# Side-chain swaps in a nanobody against a head decoration protein

The starting design was a 120-residue nanobody, modelled against a head decoration protein from Gammaproteobacteria. All structures and binding outcomes here were computed, and none came from an experiment.

Target sequence: MTASSSVTTFSPDNLIAGHTPPIANDTGTLITGQNLARGAVLGRIAASGKLNLCVNTAVDGSDVPVGILVEAIDASAADKICQLYVGGCFHSDELVWDATFNTDPEKVAAFDGTPIVLR

Starting nanobody: QVQLQESGGGLVQPGGSLRLSCTASESISSLRYIGWYRQISGKERELVARINIGKDRIDYSDSVKGRFTITRDNTKNTVYLQMNSLKRGDTAVYYCNAFIFTLRRDGNIWGQGTQVTVSS

Computed backbone of the complex, before any changes:
């Protein structure tokens, strides 16, 4: 007889803003040189398929947000496997953006048409 | 699942032109970006030209600016790469590439590639 919550326990900073749409996770490889906090907005380098911080001005494909980093990860010295949210409802003010996202409309529009909703 | 079909590659002399086409199995408007990368023998794939639909922006690599033009026809779900003033250094396999955000899967999609050979 084990009573346990099926709900994942989250930090009091409350990145998750709700359950509609439902949370969806995926895994990926965070490229060497990245040291990122939970809630970082990730892009994907088209040629290699590896993840980095989404840089709005990049031309390698990583200028398009693909997800939100689940846990802080230090990939400074080597590639690291990471988890990312690819669907769900998140507090927009809890996300971590590269400085190249410098206006609120850019941030609000970043996930338009995706299963990620910002509140 | 989105599929990409390229056509238009071939053999051309230096200074010549080719037009590549890439037809998507879904509406171009639903993609976050679509365009071409190329793989020169012995090198990694590199950007050639891309329409970033979400940002209403077109990106070109420096090596093709002024010579190549990417356009789209939403009614045919097709993007075109007009390649003018071709050089031997443009010889490569050209891959159509697109991104669509999907749950549980990488939405990074590649065509099969089309060979462009520039030789005298």
């Amino acid at each position: 007889m084990t009573a346990s919550s099926s709900v994942t326990t989250f930090s009091p900073d409350n990145l998750i803003a709700g359950h509609t749409p439902p949370i969806a996770n995926d895994t990926g490889t965070l490229i060497t040189g990245q040291n990122l906090a939970r809630g970082a907005v990730l892009g994907r380098i088209a040629a290699s398929g590896k993840l980095n911080l989404c840089v709005n001005t990049a031309v390698d494909g990583s200028d398009v947000p693909v997800g939100i980093l689940v846990e802080a990860i230090d990939a400074s010295a080597a590639d690291k496997i990471c988890q990312l949210y690819v669907g769900g409802c998140f507090h927009s003010d809890e996300l971590v953006w590269d400085a190249t996202f410098n206006t609120d409309p850019e941030k609000v529009a970043a996930f338009d048409g995706t299963p990620i909703v910002l509140r | 699942q989105v599929q990409l079909q390229e056509s238009g590659g071939g053999l051309v002399q230096p200074g010549g032109s080719l037009r590549l086409s890439c037809t998507a199995s879904e509406s171009i408007s639903s993609l976050r970006y679509i365009g071409w990368y190329r793989q020169i023998s012995g090198k990694e794939r590199e950007l050639v030209a891309r329409i970033n639909i979400g940002k209403d922006r077109i990106d070109y690599s420096d090596s093709v600016k002024g010579r190549f033009t990417i356009t789209r026809d939403n009614t045919k779900n097709t993007v075109y790469l007009q390649m003018n003033s071709l050089k031997r250094g443009d010889t490569a396999v050209y891959y159509c590439n697109a991104f669509i955000f999907t749950l549980r899967r990488d939405g990074n999609i590649w065509g099969q590639g089309t060979q462009v050979t520039v030789s005298s």

Numbering runs sequentially along each chain, without an antibody scheme.

The nanobody used all three binding loops (CDRs) and part of its framework. In CDR2, Arg50, Lys55 and Arg57 formed salt bridges with target Asp63. Arg32 and Tyr33 of CDR1 lay against target Val64, while Phe99, Phe101 and Leu103 of CDR3 covered a largely nonpolar patch that included target Val66, Val86 and Pro115. From the framework, Tyr37 and Trp110 met target Ala46, and Leu47 met target Val59.

Every swap was made in the binder, and each mutant was compared with the parent sequence, meaning the best design up to that point.

## Phe101Tyr

Phe101Tyr was predicted to be favorable for binding. Phenylalanine had rested against target Val66, Val86, Thr114, Pro115 and Ile116. Tyrosine lay against target Val64, Pro65 and Thr114 and hydrogen-bonded to the Pro65 backbone. Its hydroxyl plausibly anchored the ring while preserving aromatic packing. This mutant became the parent sequence.

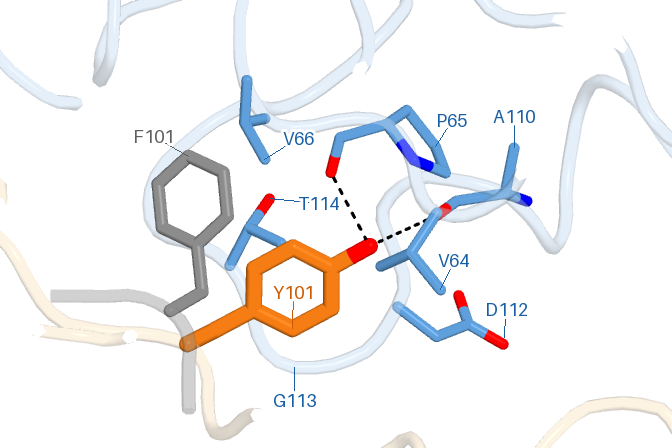
Phe101Tyr near target Val64, Pro65 and Thr114, with the old side chain gray, the new one orange and target residues blue. Dashes in these pictures mark polar contacts in a single prediction; the description keeps to bonds found in a majority of the models.

## Asp59Glu + Phe99Tyr + Asn108Tyr

For Asp59Glu + Phe99Tyr + Asn108Tyr, predicted affinity declined sharply. Binder Tyr99 kept the old packing, and Tyr108 reached target Arg44 and Gly61. Binder Glu59, however, left target Val59 and sat near the negatively charged target Asp63. Repulsion may have contributed, although no swap was isolated.

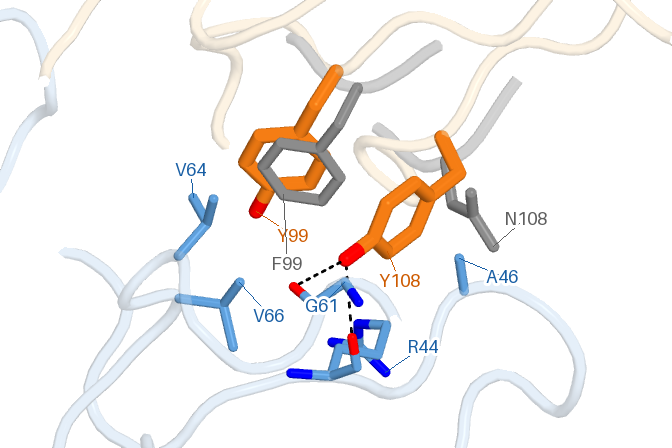
Asn108Tyr and Phe99Tyr beside target Arg44, Ala46, Val64 and Val66.

## Asp59Trp

The Asp59Trp mutant was predicted to bind far worse. Aspartate had fitted against target Val59, whereas tryptophan left the complex without a reliable arrangement. The bulky indole may have needed more room than this site offered.

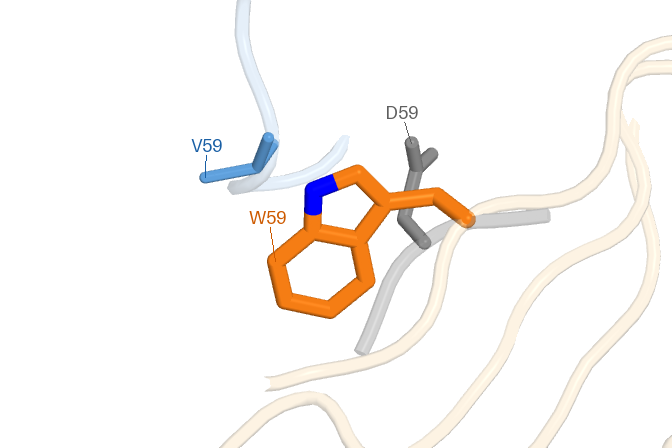
Asp59Trp next to target Val59.

## Asn52Ser + Asp59His + Arg104Lys

Asn52Ser + Asp59His + Arg104Lys lost much of the parent's predicted affinity. Binder Asn52 had hydrogen-bonded to target Asp63 and binder Asp59 had touched target Val59, while position 104 had no stable partner. The mutant could not be placed with confidence. The CDR2 swaps seemed the likelier causes, since they altered existing contacts.

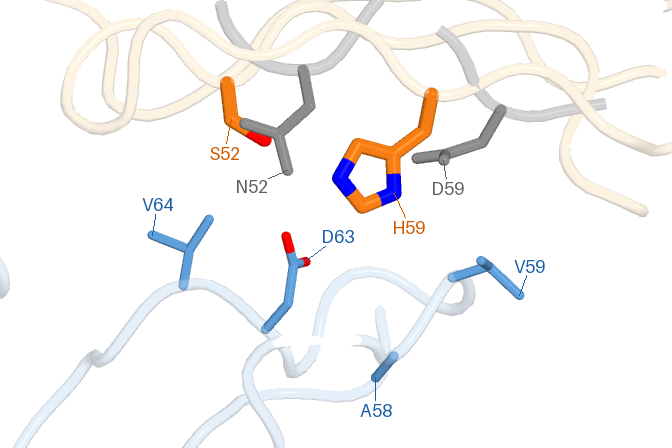
Asp59His and Asn52Ser near target Val59 and Asp63.

## Lys55Asn + Asn97Pro + Tyr101Val

With Lys55Asn + Asn97Pro + Tyr101Val, modelled binding deteriorated greatly, and no dependable complex emerged. The swaps removed the charge paired with target Asp63 and the tyrosine bonded to target Pro65. Binder Asn97 had only grazed target Ala46, but proline could have distorted the base of CDR3.

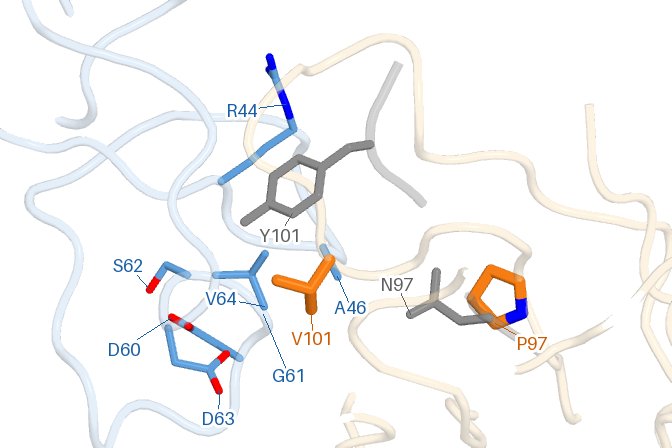
Tyr101Val and Asn97Pro overlaid on the parent's pose, near target Ala46, Asp63 and Val64.

## Ile100Leu + Tyr101Phe + Asp106Ser

The computed verdict on Ile100Leu + Tyr101Phe + Asp106Ser was a large loss. Binder Phe101 returned to the patch around target Val66 and Val86, giving up the hydrogen bond to target Pro65. Positions 100 and 106 had no lasting contacts before or after, which cast suspicion on the reversion without excluding changes in loop shape.

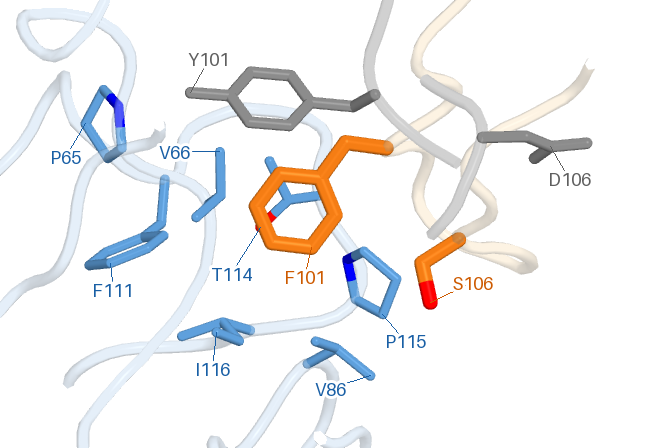
Tyr101Phe and Asp106Ser with target Pro65, Val66 and Val86.

## Asn52Ile + Tyr101His + Leu103Phe

Asn52Ile + Tyr101His + Leu103Phe was predicted to be strongly unfavorable. Isoleucine could not reproduce asparagine's side-chain hydrogen bond to target Asp63, histidine shortened the residue facing target Pro65, and phenylalanine enlarged the one beside target Pro115. The mutant's placement was uncertain, and these effects could not be separated.

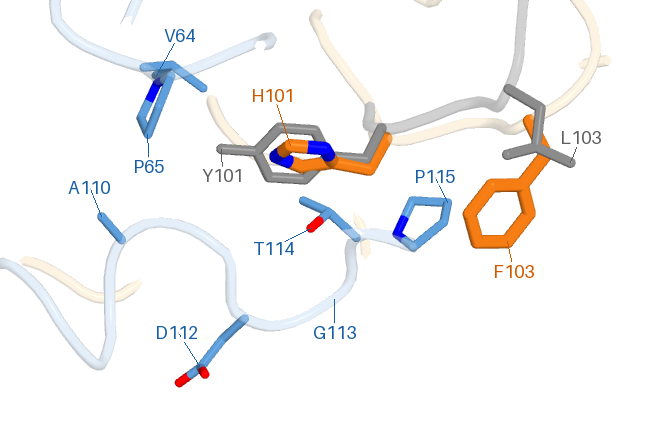
Tyr101His and Leu103Phe overlaid on the parent's pose, beside target Pro65 and Pro115.

## Asn52Asp + Ile100Leu + Asp106Gly

For Asn52Asp + Ile100Leu + Asp106Gly, predicted affinity improved. The swapped residues' contacts did not explain this: binder position 52 traded its hydrogen bond to target Asp63 for a like-charge approach, and the other two still lacked steady partners. Binder Leu103, however, gained packing against target Val66, Phe111 and Thr114, perhaps because CDR3 settled differently. All three swaps were carried into the parent sequence.

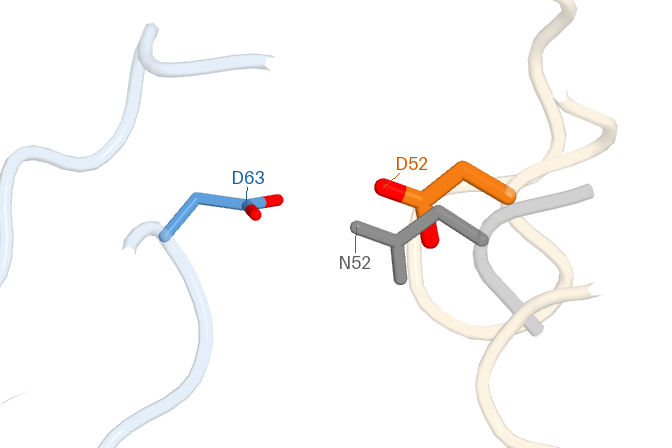
Asn52Asp beside target Asp63.

## Phe99Glu

The Phe99Glu mutant was predicted to bind about as well as its parent. Packing against target Val64 gave way to a salt bridge with target Arg44, while binder Lys55 lost its bridge to target Asp63. Gains and losses may have cancelled. The parent sequence kept Phe99.

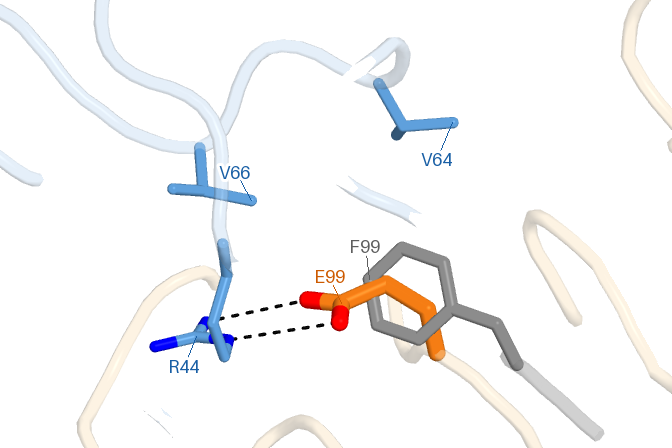
Phe99Glu among target Arg44, Val64 and Val66.

## Tyr33Phe + Arg50Gln + Leu103Ser

Tyr33Phe + Arg50Gln + Leu103Ser suffered a large drop in predicted affinity and gave no trustworthy bound structure. Binder position 33 lost its hydroxyl, position 50 lost the charge facing target Asp63, and small, polar serine replaced the leucine covering target Val66, Val86 and Phe111. Any of these could have mattered.

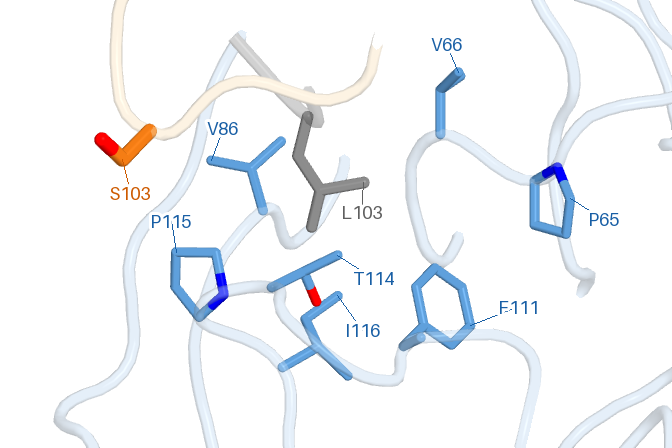
Leu103Ser overlaid on the parent's pose, near target Val66, Val86 and Phe111.

## Arg50Lys + Tyr101Phe + Asn108Leu

With Arg50Lys + Tyr101Phe + Asn108Leu, modelled binding fell far below the parent's. Lysine kept the salt bridge to target Asp63, and leucine touched target Arg44 as well as Ala46. Phenylalanine lacked the hydrogen bond to target Pro65, though, and the binder shifted. Preserving charge and aromatic character was apparently not enough.

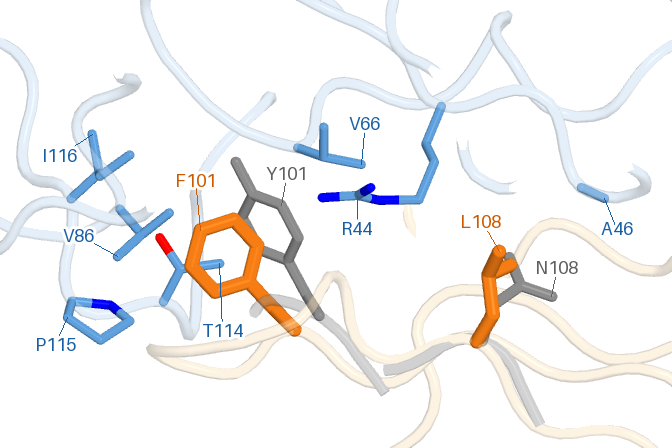
Tyr101Phe and Asn108Leu near target Arg44, Ala46 and Val66, with the parent overlaid on the mutant's pose.

## Ser30Asn + Tyr101Arg + Arg105Glu

Ser30Asn + Tyr101Arg + Arg105Glu came out as a heavy predicted loss. Binder Arg101 bonded to the backbone of target Asp112 in place of tyrosine's contacts. Binder Arg105 had formed a salt bridge with target Asp26 and a hydrogen bond to the Thr27 backbone, and glutamate kept neither. Both swaps probably mattered more than Asn30, which only brushed target Gly113.

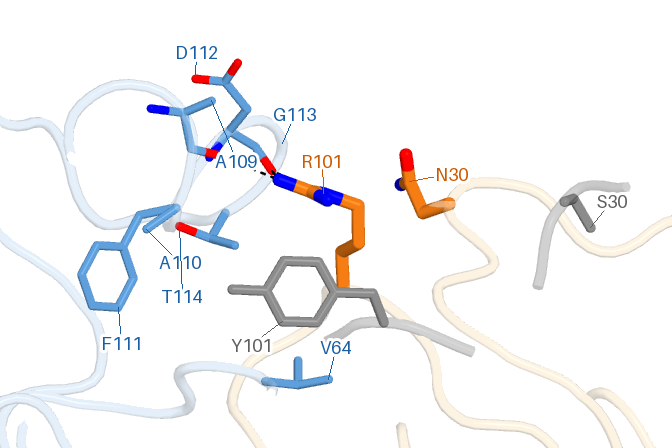
Tyr101Arg and Ser30Asn near target Asp112, Gly113 and Thr114.

## Arg50Asn

Arg50Asn was computed to be highly unfavorable, leaving the binder's position unresolved. Short, neutral asparagine could not replace the salt bridge to target Asp63. Because this swap came alone, it pointed directly to the importance of binder Arg50.

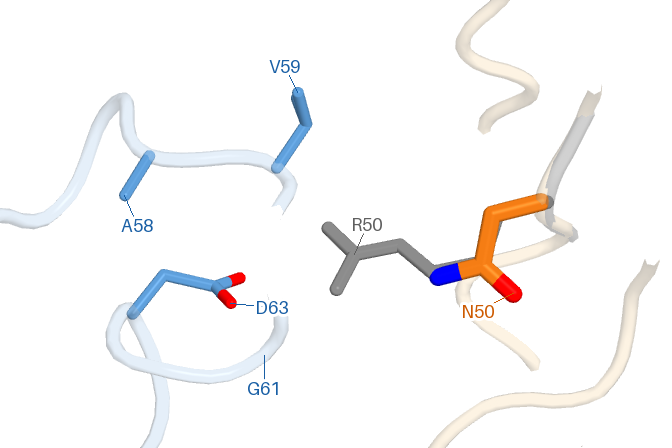
Arg50Asn overlaid on the parent's pose, near target Val59 and Asp63.

## Arg50Val

For Arg50Val, predicted affinity declined steeply, with no convincing complex. Valine offered target Asp63 neither a charge nor a side-chain hydrogen bond. Polar and nonpolar replacements had now fared alike, suggesting a need for arginine's long reach and charged guanidinium group.

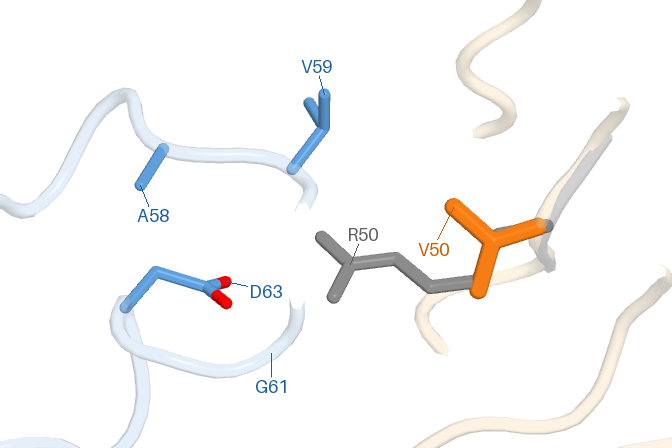
Arg50Val overlaid on the parent's pose, near target Gly61 and Asp63.

## Arg50Lys + Tyr101Leu + Leu103Ile

The Arg50Lys + Tyr101Leu + Leu103Ile mutant was expected to bind far worse. Lysine bonded to the backbone of target Val59 instead of pairing with Asp63. Binder Leu101 merely skimmed the surface, and Ile103 made no consistent contact with the nonpolar patch. All three positions lost their former interactions, so none could take the blame alone.

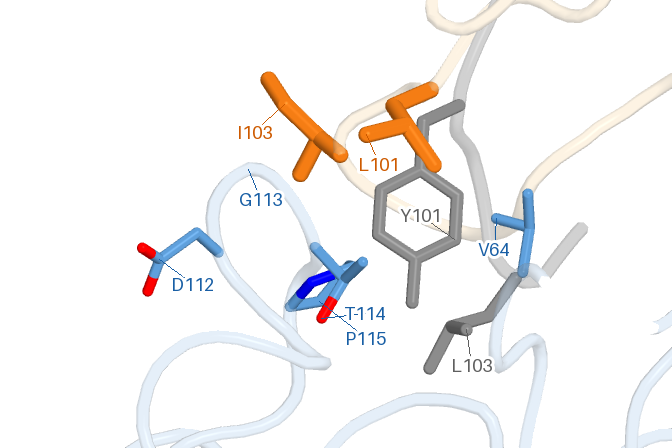
Leu103Ile and Tyr101Leu near target Val64 and Thr114, with the parent overlaid on the mutant's pose.

## Tyr33Gln

The Tyr33Gln mutant lost predicted affinity, though less severely. Glutamine still met target Val64 but no longer covered Gly61, and binder Tyr37 and Lys55 lost hydrogen bonds to the target backbone. The broad ring may have helped seat its neighbors.

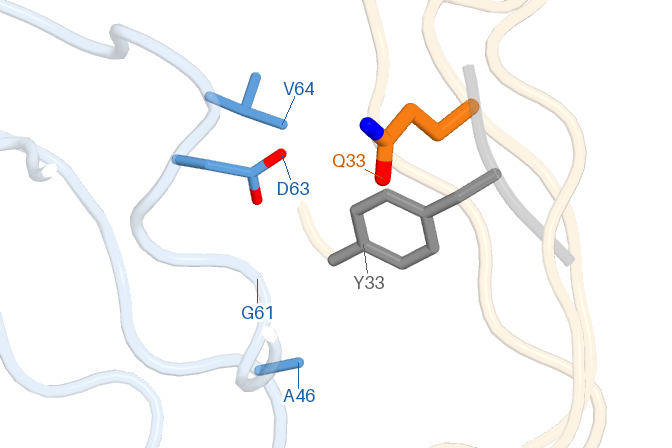
Tyr33Gln beside target Gly61 and Val64.

## Lys55Tyr + Tyr101Phe + Leu103Ile

With Lys55Tyr + Tyr101Phe + Leu103Ile, computed binding deteriorated sharply, and the bound geometry became uncertain. The swaps removed a charge facing target Asp63 and the hydroxyl near target Pro65, and reshaped the side chain against target Phe111. Their separate costs remained unknown.

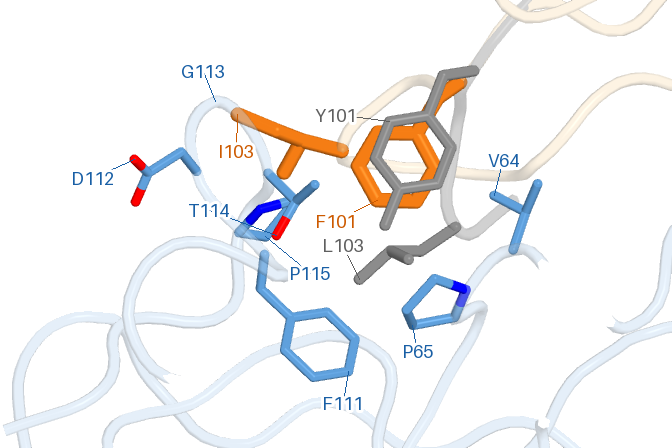
Leu103Ile and Tyr101Phe overlaid on the parent's pose, near target Pro65 and Phe111.

## Arg32Tyr + Arg50Met + Tyr101Leu

The prediction for Arg32Tyr + Arg50Met + Tyr101Leu was a large loss, with no reliable placement. Binder Arg32 and Tyr101 had both rested on target Val64. Methionine could not form the salt bridge to target Asp63, nor leucine the hydrogen bond to target Pro65, and both losses plausibly contributed.

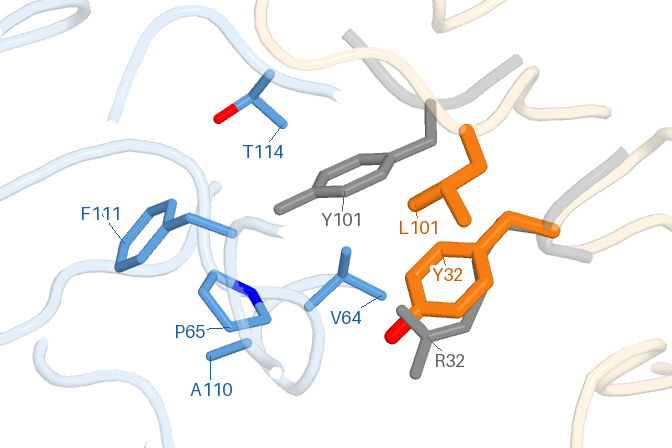
Tyr101Leu and Arg32Tyr overlaid on the parent's pose, near target Val64 and Pro65.

## The resulting design

The best design was Asn52Asp + Ile100Leu + Phe101Tyr + Asp106Gly. It was predicted to bind far better than the starting nanobody, with a confidently modelled interface.

Final sequence: QVQLQESGGGLVQPGGSLRLSCTASESISSLRYIGWYRQISGKERELVARIDIGKDRIDYSDSVKGRFTITRDNTKNTVYLQMNSLKRGDTAVYYCNAFLYTLRRGGNIWGQGTQVTVSS

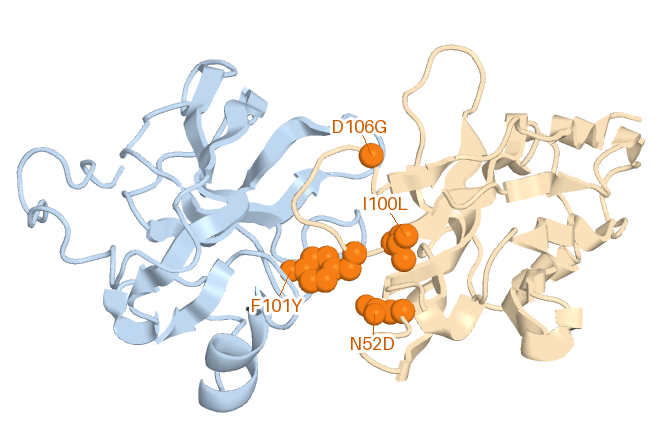
The whole final complex, with the target pale blue, the binder pale orange and side chains that differ from the start as orange spheres.

## What this target wants from a binder

The predictions favored positive side chains facing target Asp63, above all arginine at binder position 50, supported by Lys55. They favored tyrosine at 101, which combined packing with a hydrogen bond to the target Pro65 backbone, and tyrosine over glutamine at 33, against target Gly61 and Val64.

Binder Leu103 on the nonpolar patch and Arg105 beside target Asp26 also appeared worth keeping, although that evidence came from combined swaps. Likewise, binder Asp52, Leu100 and Gly106 were favored only as a set. Position 99 accepted either phenylalanine against target Val64 or glutamate paired with target Arg44.

The predictions argued against replacing binder Arg50, removing the Tyr101 hydroxyl or adding bulk at binder position 59. Even the conservative-looking Arg50Lys and Leu103Ile appeared only in mutants predicted to bind far worse.